# Side-chain choices in a minibinder against a pyridoxamine 5'-phosphate oxidase domain protein

The target was a pyridoxamine 5'-phosphate oxidase N-terminal domain-containing protein. Its modelled binding site consisted largely of loops, together with parts of strands and helices.

Target sequence: MIDPAVRQVLDSAPHAHLATLLPDGSPHAVPVYVGTEGDHVVILTGPDSRKARNLRRDPRVALSMTPADNLFHPVILRGRVVEWLDGDAAWAIIDRLAIKYTGRPYSRELHRVVALIEPDHQRAG

Starting minibinder, 69 residues: MYSMKILDLIVAEARKSPEFLAKMRKLYEEDRYDELADEIMRRIGSRGPTREEVPPVIAFEMDDLLSEI

A model of the two together, with the target as the first chain:
């Protein structure tokens, strides 16, 4: 379940950074487009990116997020990837995320997939 | 924010030039992000993007892009 305050931030196009684990256990963090799909947090990524490879090996994630217009309402979330989407189902979510962040659908020049994240710890600000 | 046009231009140039792709990969892997932005502007800057539009593409897209092409 996504807490309402956390969902509000996720749906607002926050500045979001995703942490994953490298093969040696050290942290890797990159900015991501983030949103919601049902009770899952979603991100998009290239299927063979560092973050995607990290998550296939160890599905644990952390997200640190700040609303674009309010530095003082951070959201911290931990969870795990429970499902990967590709094809038309993924692209529906990918375009929604891209429109939210950039105002335009995502580029079709690259293959992208969606990770569905089940939260297990979440705190809003 | 940045335009998806910039992403499309970078991909098109990287597909045409193994040298450009290799240089982007090297600069990105070495965390030389200002030099990477400069190199991207050298390749596509005449086609409309501004220099300030490039760093967000590097931050959000480059790892995913380089993992594919």
């Amino acid at each position: 379940m996504i807490d309402p305050a956390v969902r509000q931030v996720l749906d607002s196009a926050p500045h979001a950074h995703l942490a994953t684990l490298l093969p040696d256990g050290s942290p890797h963090a990159v900015p991501v487009y983030v949103g919601t799909e049902g009770d899952h947090v979603v991100i998009l990524t290239g299927p063979d990116s560092r973050k995607a490879r990290n998550l296939r090996r160890d599905p644990r994630v952390a997200l640190s997020m700040t609303p674009a217009d309010n530095l003082f309402h951070p959201v911290i979330l931990r969870g795990r990837v429970v499902e990967w989407l590709d094809g038309d189902a993924a692209w529906a979510i990918i375009d929604r995320l891209a429109i939210k962040y950039t105002g335009r659908p995502y580029s079709r020049e690259l293959h992208r997939v969606v990770a569905l994240i089940e939260p297990d710890h979440q705190r809003a600000g | 924010m940045y335009s998806m046009k910039i992403l499309d231009l970078i991909v098109a140039e990287a597909r045409k030039s193994p040298e450009f792709l290799a240089k982007m990969r090297k600069l990105y892997e070495e965390d030389r992000y200002d030099e990477l932005a400069d190199e991207i502007m050298r390749r596509i800057g005449s086609r409309g993007p501004t220099r300030e539009e490039v760093p967000p593409v590097i931050a959000f897209e480059m790892d995913d892009l380089l993992s594919e092409i």

All structures and binding effects here were computed, and would need experiments to confirm them. Each step made one replacement in the binder and was compared with the working design, meaning the best variant up to that point.

## Helix 4 beside target Lys51

The first step, Asp63Glu, ranked far better than the start. The starting binder could not be placed reliably on the target. Glu63, by contrast, formed a salt bridge with target Lys51, hydrogen-bonded to His28 and the backbone of Arg50 and Lys51, and rested against Ser49 and Arg50. Since the charge was unchanged, the extra methylene probably let the carboxylate reach these partners. This variant became the working design.

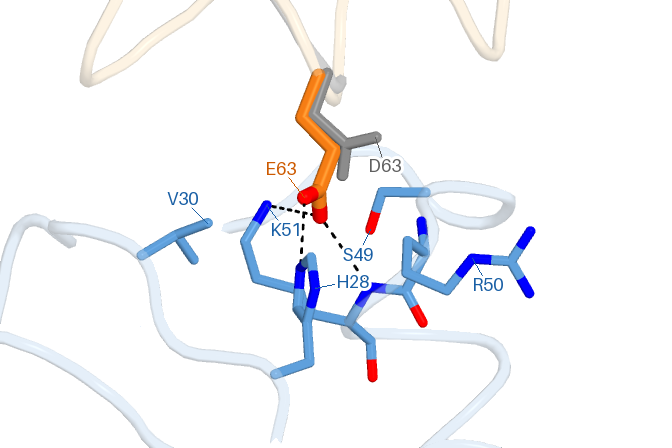
Asp63Glu, with the old side chain in gray, the new one in orange, and target His28, Val30, Ser49, Arg50 and Lys51 in blue. Throughout, dashed lines are the polar contacts of just the one model drawn; the text follows the consensus of the predictions, so the two can differ.

## Helix 1 along target Glu109 and Leu110

Arg15Gln scored below the working design. Arginine had made a salt bridge with target Glu109 and a hydrogen bond to its backbone, whereas the shorter, neutral glutamine found no lasting partner. Binder Val11 also lost touch with target Leu110, and new contacts from helix 4 apparently did not compensate.

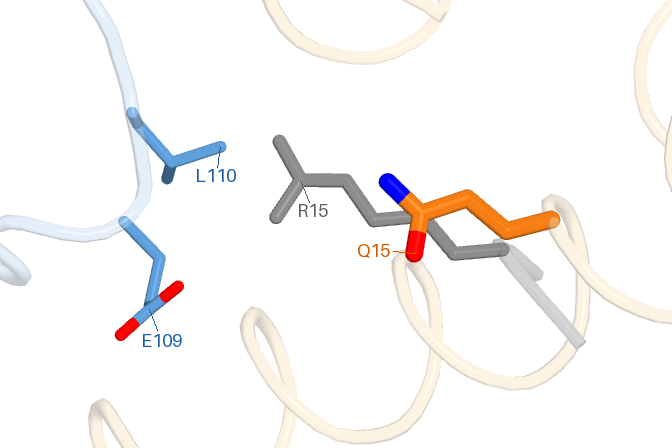
Arg15Gln with target Glu109 and Leu110.

Leu7Met also ranked worse. Both side chains lay against target Leu110, so the local contact did not explain the result. A small shift of the binder may have been responsible, since its Arg15 and Glu61 lost hydrogen bonds to the target's Glu109 backbone and Tyr33, respectively.

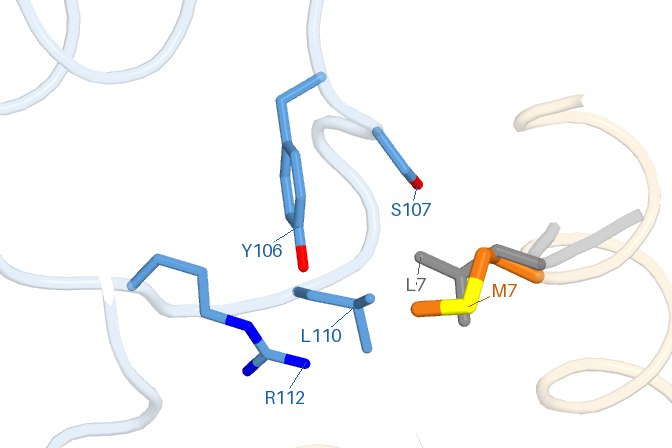
Leu7Met with target Tyr106, Ser107, Leu110 and Arg112.

With Val11Asp, the binder again scored below the working design. Aspartate touched target Leu110 as valine had, but binder Arg15 lost its hold on target Glu109. A carboxylate was probably a poor neighbor for both the nonpolar leucine and the acidic glutamate.

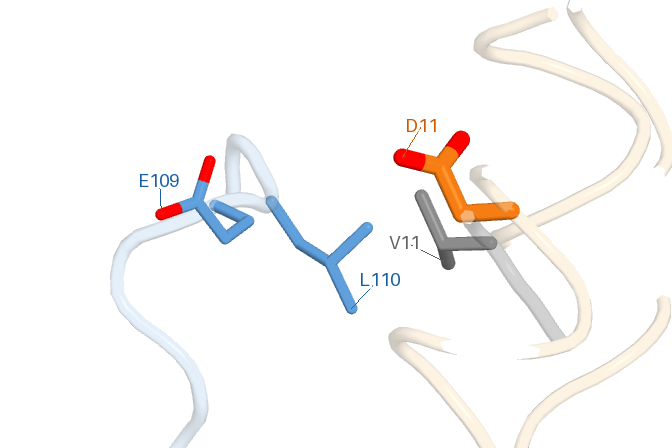
Val11Asp beside target Glu109 and Leu110.

## The target-facing side of helix 4

Glu61Asp ranked far worse. Glu61 had hydrogen-bonded to target Tyr33 and Tyr106 while leaning on the latter, and with aspartate the binding mode became uncertain. The shorter acid presumably could not span the distance to those tyrosines.

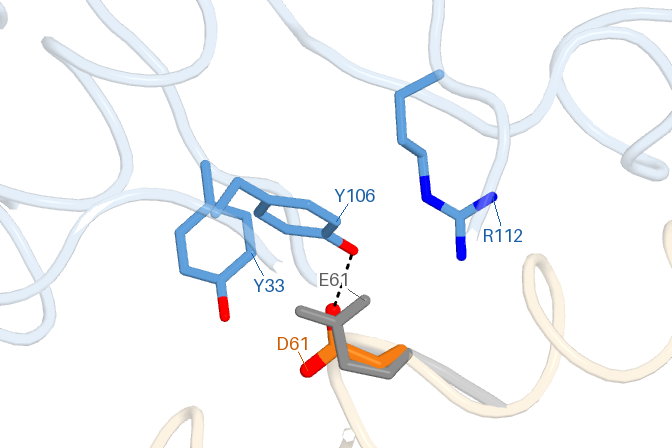
Glu61Asp with target Tyr33, Tyr106 and Arg112.

The next step, Asp64Trp, scored far below the working design. Asp64 had nestled against target Thr45 and Gly46, hydrogen-bonding to Thr45 and the Gly46 backbone and pairing with the charge of Lys51. The tryptophan variant had no dependable placement, plausibly because a bulky, neutral ring could not stand in for that polar network.

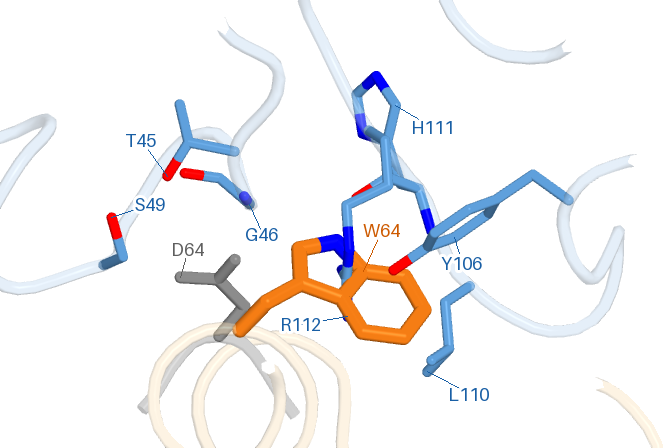
Asp64Trp, overlaid on the earlier design's pose, with target residues including Thr45, Gly46 and Ser49.

Ser67Met ranked far worse as well. Serine's hydrogen bond to the backbone of target Ser49 gave way to simple packing, and binder Glu63 lost its hydrogen bonds to the backbone of target Arg50 and Lys51. The longer side chain may have nudged the helix out of position.

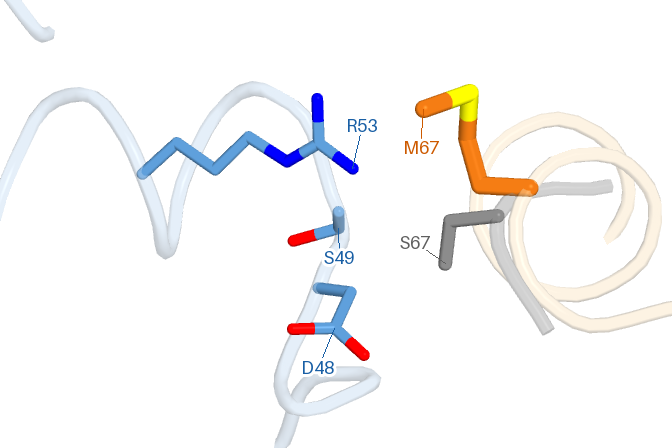
Ser67Met with target Asp48, Ser49 and Arg53.

Phe60Met scored far above the working design and was carried forward alongside Glu63. Methionine covered the same target residues as phenylalanine: Pro31, Val32 and Tyr33. Meanwhile, binder Glu61 gained packing against target Tyr33, and binder Tyr2 lost its contacts with that residue. A flexible chain probably fitted this patch more comfortably than a rigid ring.

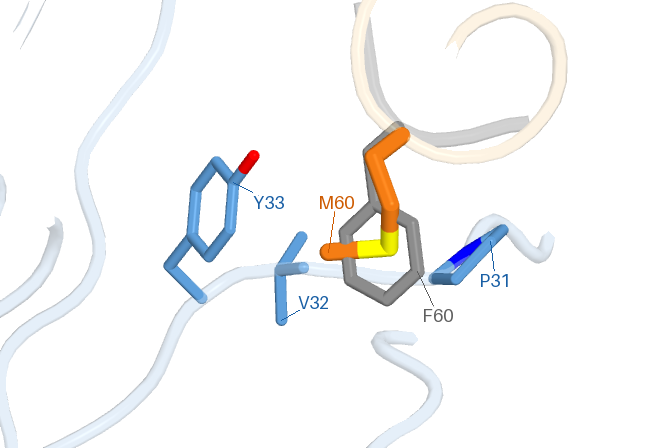
Phe60Met beside target Pro31, Val32 and Tyr33.

## Helix 1 beside target Tyr106

Against the updated working design, Met4Asn ranked far worse. Met4 had lain across target Tyr106 and Ser107, while asparagine instead hydrogen-bonded to the backbone of Pro105. Binder Glu61 also lost its packing with target Tyr33. The new polar bond seemed a poor trade for nonpolar coverage of an aromatic residue.

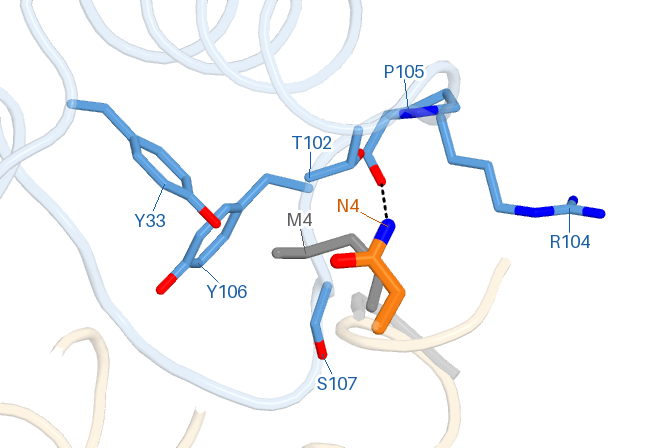
Met4Asn with target residues including Tyr33, Pro105, Tyr106 and Ser107.

## Helix 4 around target Ser49

Ser67His scored far below the working design. Histidine touched target Asp48 and Ser49 and hydrogen-bonded to Arg53, but serine's bond to the Ser49 backbone disappeared, as did the bond from binder Glu63 to target His28. As with methionine, extra bulk here appeared to disturb Glu63, one helical turn away.

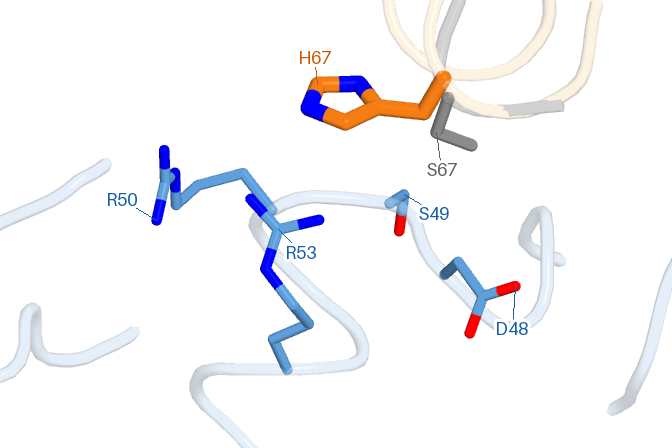
Ser67His with target Asp48, Ser49, Arg50 and Arg53.

Asp64Gln ranked far worse too. In the working design, Asp64 hydrogen-bonded to target Thr45 and Ser49 and formed a salt bridge with Lys51, but glutamine left the complex without a reliable arrangement. Taken with the tryptophan result, this suggested a need for negative charge, compact size or both.

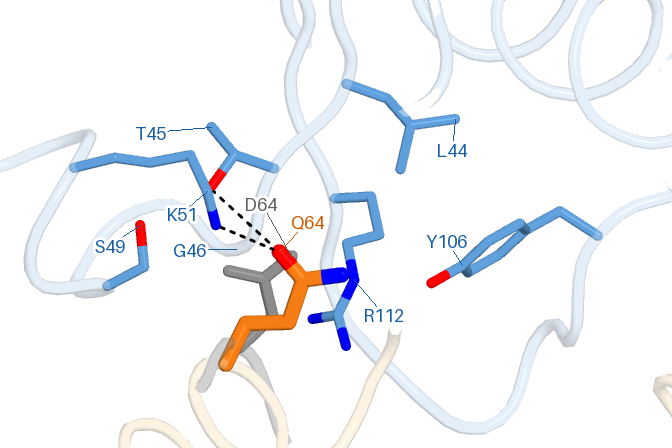
Asp64Gln with target residues including Thr45, Gly46, Ser49 and Lys51.

The Glu63Tyr replacement scored far below the working design. Glutamate had tied target His28 to the stretch from Ser49 to Lys51, and without it the binder's position was again uncertain. Tyrosine offered length without charge and aspartate had offered charge without length, so the site probably needed both.

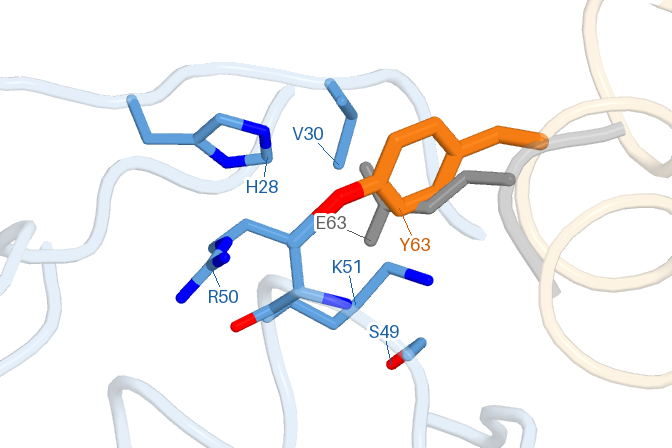
Glu63Tyr with target His28, Val30, Ser49, Arg50 and Lys51.

## Helix 1 opposite target Glu109

Arg15Glu ranked far worse. Arginine's salt bridge and backbone hydrogen bond with target Glu109 vanished, and glutamate made no persistent contact in their place. Binder Met4, Val11 and Glu61 also lost some packing. Repulsion between the acids may have added to the cost.

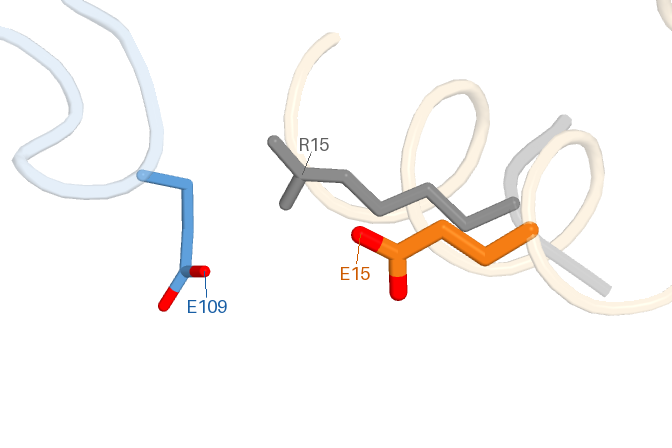
Arg15Glu with target Glu109.

Arg15Gln, now tested with Met60 present, scored far below the working design. Glutamine once more failed to engage target Glu109, while binder Met4 and Glu61 lost packing against target Ser107 and Tyr33, respectively. Losing arginine's interactions thus seemed costly even without a charge reversal.

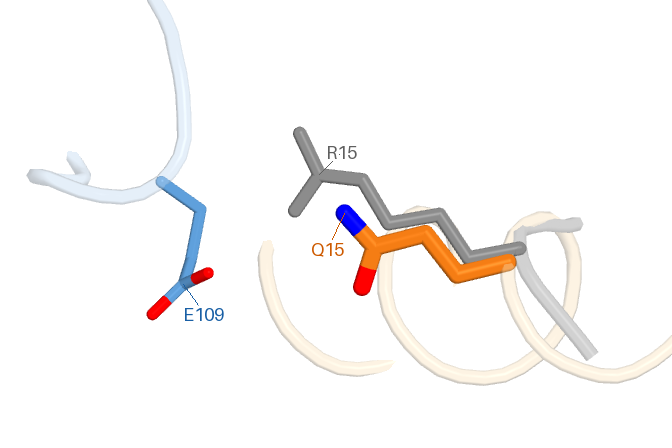
Arg15Gln with target Glu109.

## Around target Tyr33

Ser3His, in helix 1, ranked better and joined the working design. Serine had only grazed target Thr102, whereas histidine settled against it and hydrogen-bonded to Tyr33. The polar ring's greater reach probably outweighed the loss of contact between binder Met4 and target Ser107.

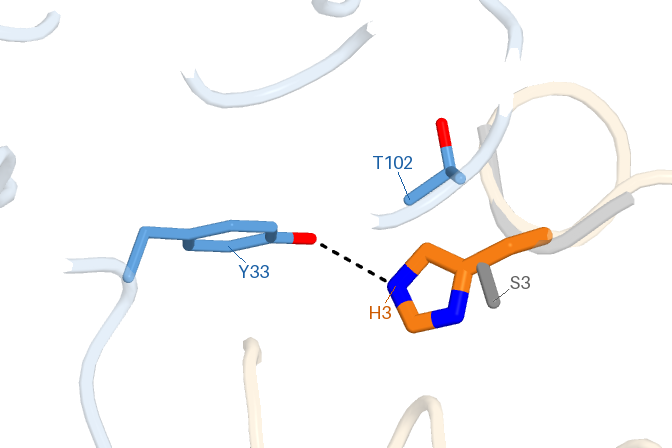
Ser3His with target Tyr33 and Thr102.

Met60Trp, in helix 4, scored far below that design. Tryptophan kept methionine's contacts with target Pro31, Val32 and Tyr33 and added Tyr101, so the contacts alone did not explain the drop. Because phenylalanine had also ranked worse than methionine, the patch may have been poorly shaped for large, rigid rings.

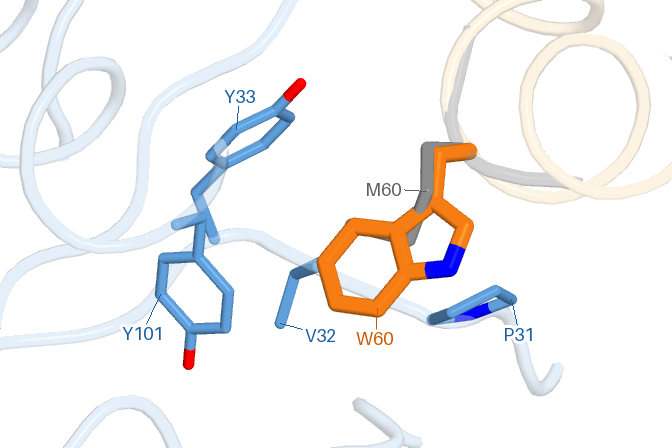
Met60Trp with target Pro31, Val32, Tyr33 and Tyr101.

## The whole interface

The best design combined Asp63Glu, Phe60Met and Ser3His. It ranked far better than the start, and its interface was predicted with confidence.

Final sequence: MYHMKILDLIVAEARKSPEFLAKMRKLYEEDRYDELADEIMRRIGSRGPTREEVPPVIAMEMEDLLSEI

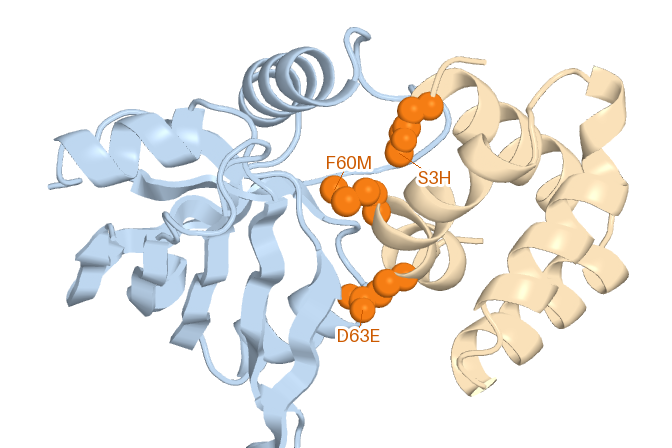
The final complex, with the target in pale blue, the binder in pale orange and side chains that differ from the start as orange spheres.

On helix 4, the predictions favored acids of particular lengths: Glu61 for target Tyr33 and Tyr106, Glu63 for target His28 and Lys51, and Asp64 for target Thr45, Ser49 and Lys51. Flanking these, they favored flexible Met60 on the patch around target Val32 and small Ser67 at the backbone of target Ser49.

On helix 1, they favored His3 between target Tyr33 and Thr102, nonpolar Met4 against target Tyr106, Leu7 and Val11 against target Leu110, and positive Arg15 opposite target Glu109. Binder Tyr2, Asp8 and Glu68 also made modelled contacts but were never varied.

For predicted binding, the things to avoid were shorter acids at binder positions 61 and 63, larger neutral residues at 63 and 64, aromatic rings at 60 and bulk at 67. The predictions likewise went against asparagine at 4, methionine at 7, an acid at 11 and loss of the positive charge at 15.